A nanobody against a putative Circoviridae replication protein

The binder covers a surface of the target, a putative viral replication protein from Circoviridae sp., where several strands lie beside a loop and a short helix. The patch mixes hydrophobic side chains, charged groups and exposed backbone. Every structure and outcome described here is computed rather than measured.

Target sequence: MSKQVIGRTFIGTLNNPTEHYPDITPAEYLEAWRTRAGAEYVTGQLEKGQEGTVHIQFFVQWKKPTKKAITALKKHCKHAHFELVKVNNGADDYCNKEDTRVEGPWEYGLKPARKNLKGDTRRRNE

Starting nanobody: QVQLVETGGGLVQPGGSLRLSCTASGFTFGDHFTTWYRQAPGKQRELVAVIPAGSNDANYTDSVRGRFTISRDNTKNMVYLQMNSLKPEDTAVYYCNVFSGDSWGQGTQVTVSS

The two are predicted to dock like this:
Amino acid sequence: MSKQVIGRTFIGTLNNPTEHYPDITPAEYLEAWRTRAGAEYVTGQLEKGQEGTVHIQFFVQWKKPTKKAITALKKHCKHAHFELVKVNNGADDYCNKEDTRVEGPWEYGLKPARKNLKGDTRRRNE
Amino acid sequence: QVQLVETGGGLVQPGGSLRLSCTASGFTFGDHFTTWYRQAPGKQRELVAVIPAGSNDANYTDSVRGRFTISRDNTKNMVYLQMNSLKPEDTAVYYCNVFSGDSWGQGTQVTVSS
């Protein structure tokens, strides 16, 4: 019954990264999406939510025409939760938000252009 | 078929408050990163607030932080945006969605003017 979610752009959340990956840093975890999972671009950071849960919040994208199912993303990291980003209207900036940041942000690969928000998203610190 | 209906907009003076509501059919908000966007005349649509799937750890664009609150009621499949201390620059059509969504509602107009 479940519909398979397929696309090239996702937002991911890895709760409690040290419990799952005690021997790698958040930066190394993020870079592996590019170097081991073949993504064109990844960005994200270590954050702490209001309830105190530490997590890595990240945005990952593959180069056209590559499409990934969430099941394929889960083969790389079964502990992360993913949602397809159909049209990017700020999902990458959400993954770099300062007010919940513990460490980061980190960015690897070629940042994709946004069709509708090109000027707004190119200056993350402005 | 995914359908989104935004309500609760209106005309309000600076400093006033409004509460926007959004209902959806065809999916469940609780399974998604749920979002509010706004679009002012002649400007591109911008992300305003996000509430993650499975948690209440919401976040906001800098211009609304501390004034707006996104919330979700999974038992009613509704999402809300409480807007306080409204400013003229908050004037826009407001839309709800999810990151995976490519269908849009009509939006709800918020006008903040003296």
């Amino acid at each position: 019954m479940s519909k398979q979610v397929i696309g090239r752009t996702f937002i991911g959340t890895l709760n409690n990264p040290t419990e799952h990956y005690p021997d790698i840093t958040p930066a190394e975890y993020l870079e592996a999406w590019r170097t081991r999972a073949g993504a064109e671009y990844v960005t994200g950071q270590l954050e702490k939510g209001q309830e105190g849960t530490v997590h890595i919040q990240f945005f990952v994208q593959w180069k056209k025409p590559t499409k990934k199912a969430i099941t394929a993303l889960k083969k790389h990291c079964k502990h992360a939760h993913f949602e397809l980003v159909k049209v990017n209207n700020g999902a990458d900036d959400y993954c770099n938000k300062e007010d919940t940041r513990v460490e980061g942000p980190w960015e690897y690969g070629l940042k994709p252009a946004r069709k509708n928000l090109k000027g707004d998203t190119r200056r993350r610190n402005e | 078929q995914v359908q989104l209906v935004e309500t609760g907009g209106g005309l309000v003076q600076p400093g006033g408050s409004l509460r926007l509501s959004c209902t959806a059919s065809g999916f469940t908000f609780g399974d998604h990163f749920t979002t509010w966007y706004r679009q002012a005349p002649g400007k591109q649509r911008e992300l305003v607030a996000v509430i993650p799937a499975g948690s209440n750890d919401a976040n906001y664009t800098d211009s609304v932080r501390g004034r707006f609150t996104i919330s979700r009621d999974n038992t009613k499949n509704m999402v809300y945006l409480q807007m306080n201390s409204l400013k003229p620059e908050d004037t826009a059509v407001y839309y709800c969605n999810v990151f995976s969504g490519d269908s849009w509602g009509q939006g709800t107009q918020v006008t903040v003017s003296s």

Residues are numbered sequentially along each chain, not by an antibody scheme. At the outset, the binder's CDR1 and CDR3 loops meet target Ile11 and the stretch from Glu83 to Lys86, while CDR2 lies against target Tyr94 and the loop around Gly49. Each variant is compared with the template, the best design up to that point. Substitutions always refer to the binder.

The first variant is Ser100Asp, in CDR3. The serine hydrogen-bonds to target Glu83 and pairs its backbone with that of target Leu84. The substitution is predicted to weaken binding greatly, and no reliable binding arrangement emerges. Aspartate probably places a negative charge beside the glutamate, where the serine hydroxyl could donate a hydrogen bond.

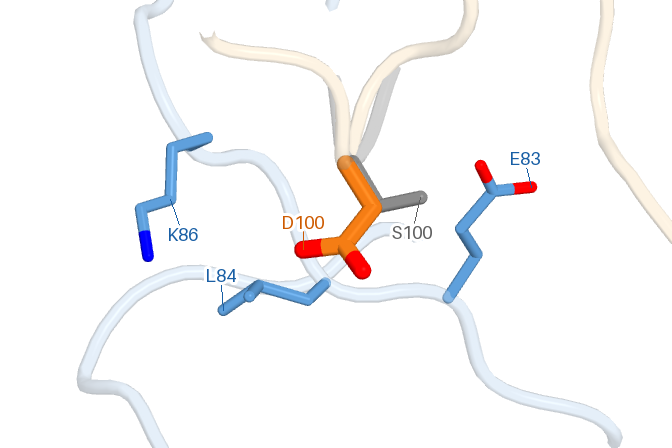
Ser100Asp laid onto the template's pose near target Glu83, Leu84 and Lys86, with the old side chain gray, the new one orange and target residues blue. Each close-up shows one of several predicted models, with close polar atoms joined by dashes; the text follows the consensus of the predictions, so the two can differ.

Val98Thr and Asp102Thr come together, both in CDR3. The valine only grazes target Glu83, while the aspartate forms a salt bridge with target Lys86. This pair comes out far behind in the prediction, with no dependable placement. Losing the charge pair is a plausible cause, but the effect of making position 98 polar cannot be separated from it.

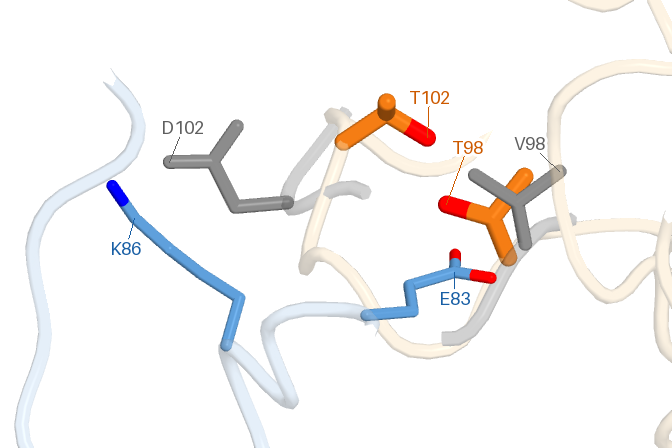
Val98Thr and Asp102Thr laid onto the template's pose, with target Glu83 and Lys86.

Gly54Trp puts a large aromatic side chain in CDR2, where the glycine makes no steady contact with the target. The modelled interaction gets stronger, and this variant becomes the template. The tryptophan rests against target Thr13 and His81, so the gain likely comes from covering strand surface that glycine could not reach.

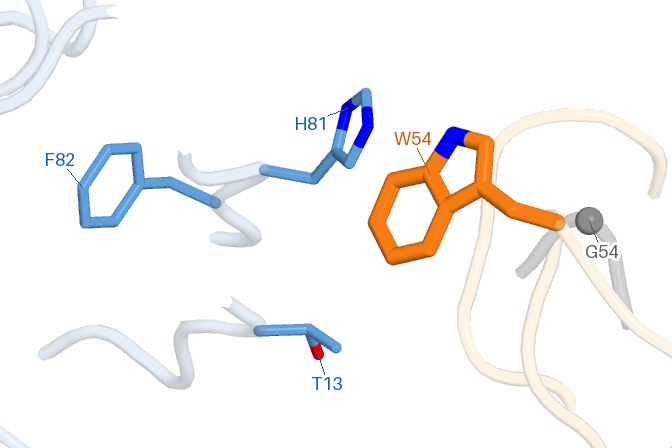
Gly54Trp with target Thr13, His81 and Phe82.

The next variant joins Phe33Asn in CDR1 with Asp102Gln. The phenylalanine lies against target Ile11 and Glu83, with a backbone hydrogen bond to the latter, and Asp102 still pairs with target Lys86. The calculation strongly disfavors the combination and leaves its position uncertain. A hydrophobic contact and a salt bridge are given up at once, and either loss could be responsible.

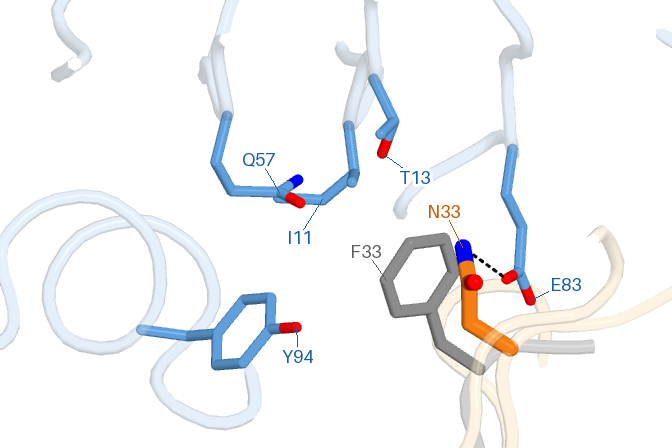
Phe33Asn with target Ile11, Thr13, Gln57, Glu83 and Tyr94.

Asp57Asn is then combined with Asp102Gly. In CDR2, Asp57 touches target Gly49 and hydrogen-bonds to the backbone of target Gln50 and Glu51, close to the negative charge of Glu51. Asp102 supplies the bridge to target Lys86. Binding is predicted to diminish sharply, and no convincing complex forms. Any relief of repulsion at position 57 is apparently not enough. All three variants that remove Asp102 fare badly, though each carries a second change.

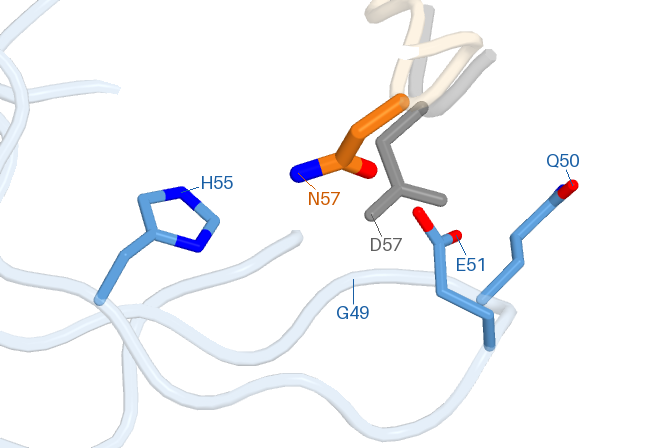
Asp57Asn with target Gly49, Gln50, Glu51 and His55.

Asp57Asn appears again, now with Phe99Val in CDR3. The aspartate lies along the target's Gly49 loop, and the phenylalanine contacts target Ile11, Glu83 and Ala91. The variant falls far behind in the prediction, without a trustworthy docking. Valine may be too short to fill the space between strand and helix, although the asparagine could also contribute.

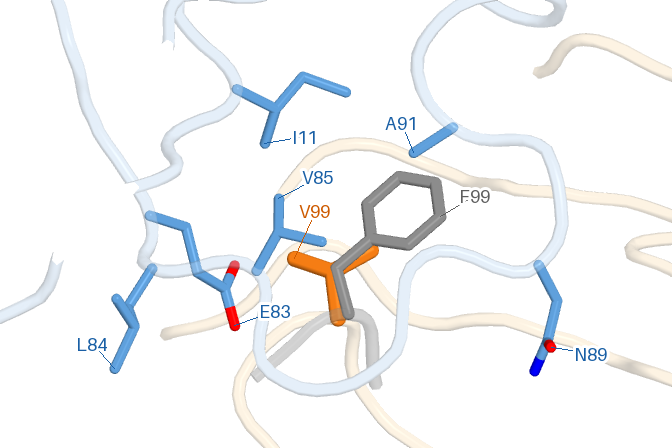
Phe99Val with target Ile11, Glu83, Leu84, Val85, Asn89 and Ala91.

Asn56Arg and Asp57Lys bring two positive charges into CDR2. The asparagine only brushes target Glu51, and the aspartate hydrogen-bonds to the backbone there. The modelled interaction gets much weaker, and the binder finds no well-defined position. Opposite charges near Glu51 might seem attractive, but neither long side chain can accept hydrogen bonds as aspartate does, which may matter more.

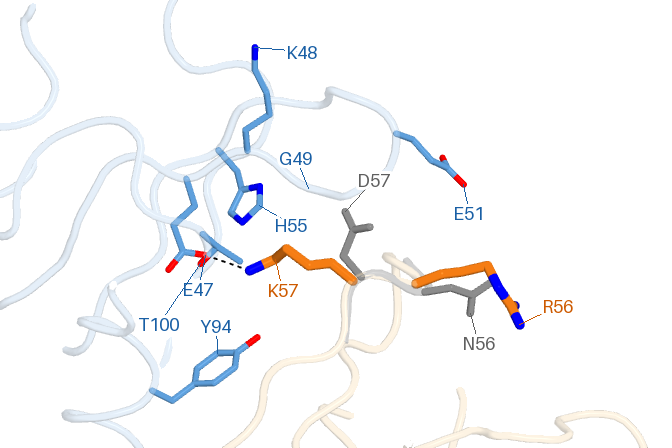
Asn56Arg and Asp57Lys with target Glu47, Gly49, Glu51, His55 and Tyr94.

Val50Ala shortens a CDR2 side chain that touches target Tyr94, and its companion Ser100Lys replaces the serine bonded to target Glu83 and Leu84. Together they are heavily disfavored by the calculation, which yields no credible arrangement. Lysine could in principle pair with the glutamate, but may fit poorly so close to the target backbone. Reduced contact with the tyrosine is another possible cause.

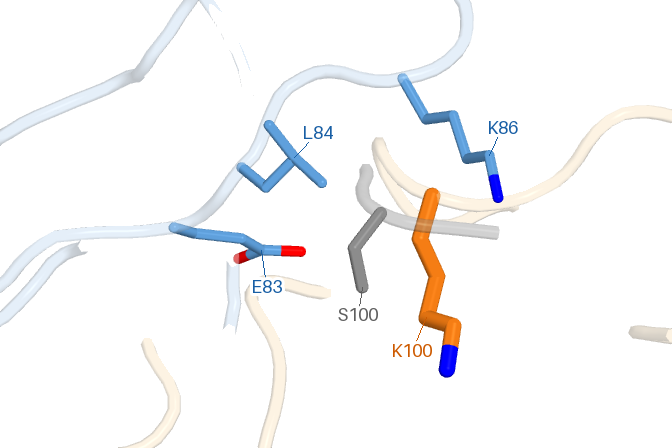
Ser100Lys with target Glu83, Leu84 and Lys86.

Pro52Asn is paired with Phe99Trp. The CDR2 proline scarcely reaches target Tyr94, while the phenylalanine sits against target Ile11, Glu83 and Ala91. The pair is predicted to boost binding greatly and joins Trp54 in the template. Asn52 hydrogen-bonds to target Thr13 and Gln57. Trp99 spans target Ile11, Val85, Gly90, Ala91 and Tyr94, and its backbone bonds to Glu83 and Lys86. Elsewhere, binder Tyr37 and Trp54 gain hydrogen bonds to target Asn89 and Asn15, and binder Asp57 leaves target Glu51. A better-filled hollow and new polar contacts probably both help, though their shares are unknown.

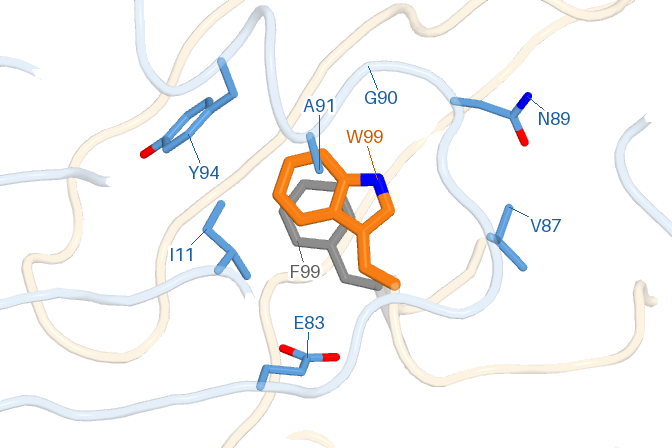
Phe99Trp with target Ile11, Glu83, Val87, Asn89, Gly90, Ala91 and Tyr94.

Val50Pro and Trp54Leu alter two CDR2 contacts, the valine's with target Tyr94 and the tryptophan's with target Thr13, Asn15 and His81. The prediction puts this variant far behind and cannot place it reliably. Leucine offers less flat surface than tryptophan, and proline may distort the binder's backbone, so either could explain the result.

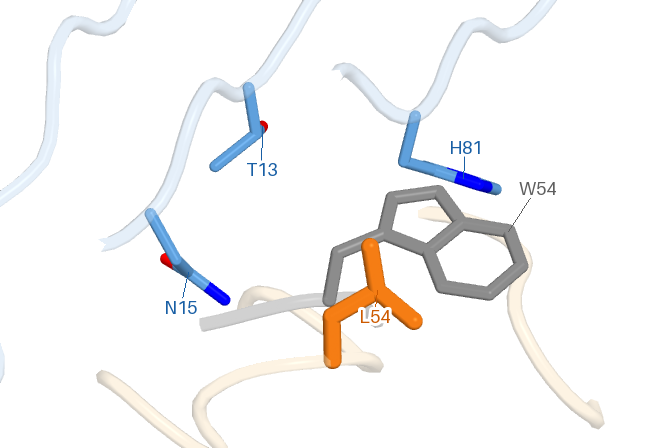
Trp54Leu with target Thr13, Asn15 and His81.

Trp99Val, made alone, replaces the ring lying between target Ile11 and the helix bearing Ala91 and Tyr94. It is predicted to weaken binding severely. Valine touches only target Glu83 and Val85, and the backbone hydrogen bonds at this position disappear. Binder Tyr37 and Asp57 also lose bonds to the target. This suggests that a large side chain here helps seat the whole interface, and that hydrophobic character alone is insufficient.

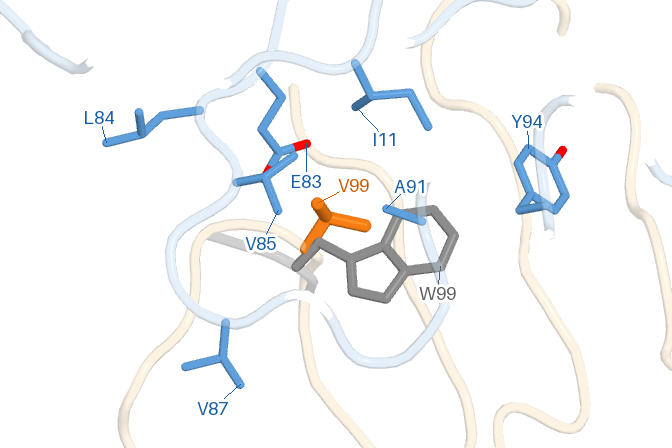
Trp99Val with target Ile11, Glu83, Val85, Ala91 and Tyr94.

The same Trp99Val substitution is next accompanied by His32Tyr in CDR1. The histidine hydrogen-bonds to target Glu83, and the tryptophan fills the neighboring hollow. The calculation strongly disfavors this variant and settles on no clear complex. Since the valine is very costly by itself, little can be learned about the tyrosine except that it offers no rescue.

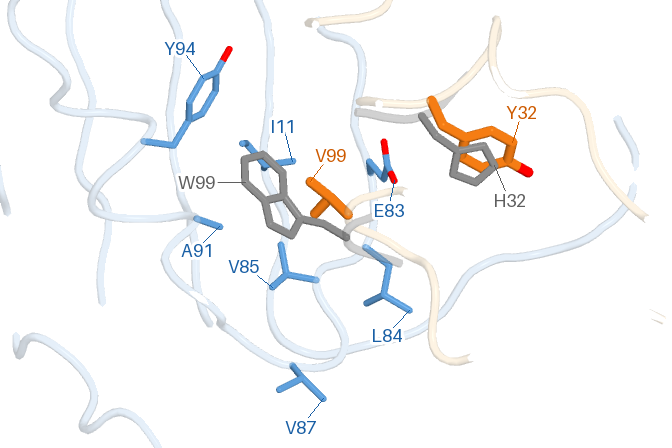
His32Tyr and Trp99Val with target Ile11, Glu83, Val85, Ala91 and Tyr94.

Trp99Asp with Ser100Trp moves the tryptophan one step along CDR3, replacing both the occupant of the hollow and the serine bonded to target Glu83 and Leu84. The modelled interaction gets far weaker. Trp100 does reach target Ile11, Val85, Gly90 and Ala91, but it misses Tyr94, and Asp99 ends up beside the like charge of target Glu83. The backbone pairing shifts to target Lys86 and Val87. Refilling the hollow apparently cannot offset the repulsion and altered alignment.

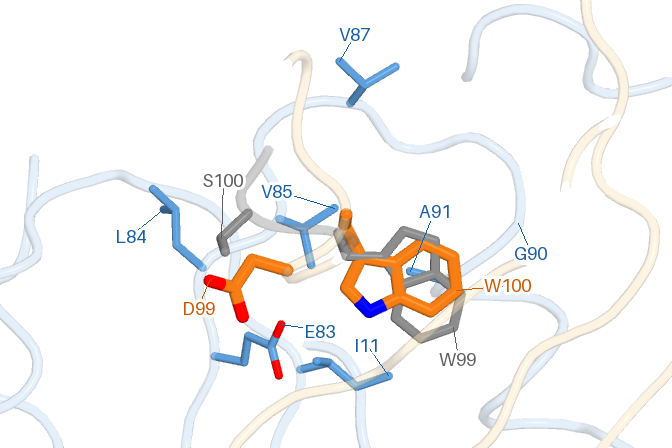
Trp99Asp and Ser100Trp with target Ile11, Glu83, Val85, Val87, Gly90 and Ala91.

Trp99Ile and Gly101Trp move the ring two steps instead, from the hollow to a position that only skims target Lys86 and Val87. Predicted binding diminishes greatly, with no dependable docking. Isoleucine probably underfills the hollow as valine does, and the added bulk at position 101 may impose its own cost.

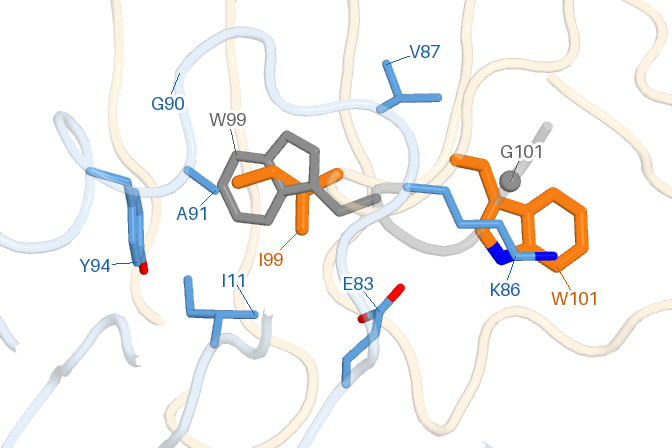
Trp99Ile and Gly101Trp laid onto the template's pose, with target Ile11, Glu83, Lys86, Val87 and Tyr94.

Asp57Asn is now tried with Ser100Thr. In the current template, Asp57 forms a salt bridge with target Lys97 and hydrogen-bonds to target Tyr94 and Thr100, while lying near the like charge of target Glu47. The serine retains its bonds to target Glu83 and Leu84. Conservative as both changes are, the variant comes out far behind in the prediction. Asn57 gains a hydrogen bond to Glu47 but loses the salt bridge. The new threonine keeps the backbone pairing with Leu84, yet it and binder Trp99 both lose their hydrogen bonds to Glu83. Either set of losses could account for the drop.

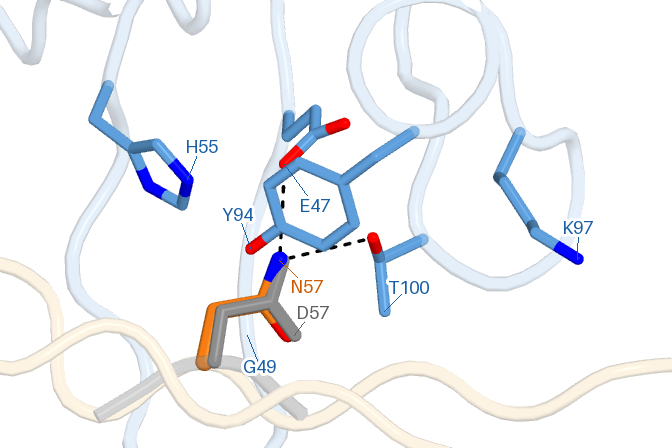
Asp57Asn with target Glu47, Gly49, His55, Tyr94, Lys97 and Thr100.

Ser100Ile changes only the serine that bonds to target Glu83 and Leu84. The substitution is predicted to diminish binding. Isoleucine still touches both residues but hydrogen-bonds to neither, and binder Phe33 and Asp57 lose some contacts. Taken with the other replacements here, this suggests that the site needs a small, unbranched hydrogen-bond donor.

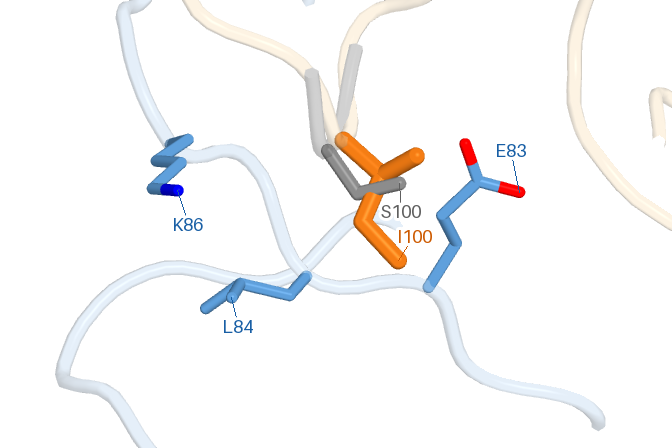
Ser100Ile with target Glu83, Leu84 and Lys86.

Phe33His exchanges one ring for another at a position that now touches target Ile11, Gln57, Glu83 and Tyr94. The calculation disfavors it. Histidine adds a hydrogen bond to Glu83 and stays against Tyr94, but loses Ile11 and Gln57, and several CDR2 contacts rearrange. The new polar bond seems a poor trade for hydrophobic cover of Ile11, which fits the earlier result with asparagine.

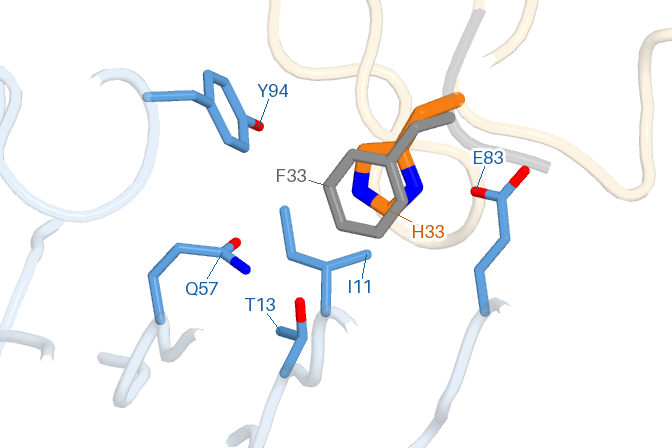
Phe33His with target Ile11, Thr13, Gln57, Glu83 and Tyr94.

Phe29Leu in CDR1 is combined with Gly101Ser in CDR3. The phenylalanine has no steady target contact, and the glycine lies at the fringe of target Lys86 and Val87. The pair is predicted to strengthen binding and is kept. Leu29 also stays clear of the target and Ser101 only grazes Lys86, so the contacts do not explain the gain.

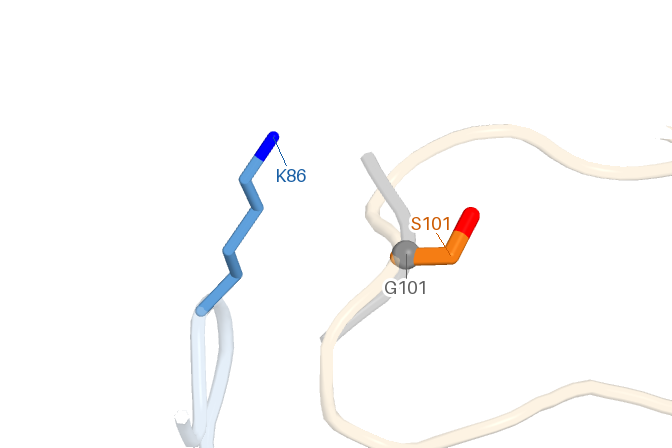
Gly101Ser with target Lys86.

This last variant is the best design overall, carrying Phe29Leu, Pro52Asn, Gly54Trp, Phe99Trp and Gly101Ser. It comes out far ahead of the starting nanobody in the prediction, and its interface is modelled with confidence.

Final nanobody: QVQLVETGGGLVQPGGSLRLSCTASGFTLGDHFTTWYRQAPGKQRELVAVINAWSNDANYTDSVRGRFTISRDNTKNMVYLQMNSLKPEDTAVYYCNVWSSDSWGQGTQVTVSS

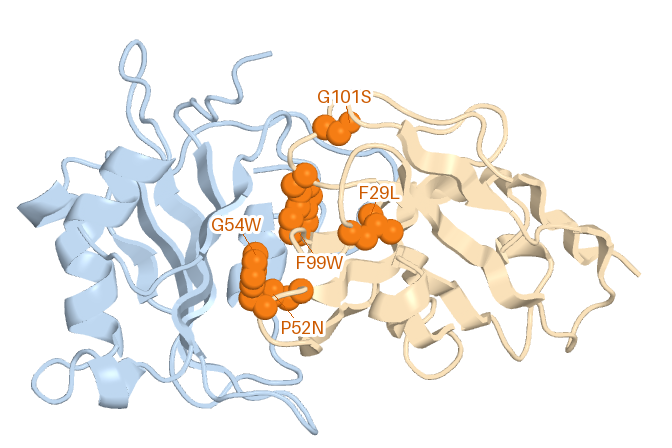
The whole final complex, with the target pale blue, the binder pale orange and side chains that differ from the start shown as orange spheres.

For this target, the predictions favor large aromatic side chains at three binder positions: tryptophan at 99 between target Ile11 and the helix, phenylalanine at 33 over target Ile11 and Tyr94, and tryptophan at 54 against target Thr13 and His81. They also favor serine at 100, which bonds to target Glu83 while its backbone pairs with Leu84. Less certainly, because these positions were only changed alongside others, they support asparagine at 52 for target Thr13 and Gln57, valine at 50 for target Tyr94, and aspartates at 57 and 102 near target Lys97 and Lys86. The changes they advise against are smaller side chains at 99, polar ones at 33, bulky or branched ones at 100, and negative charge beside target Glu83.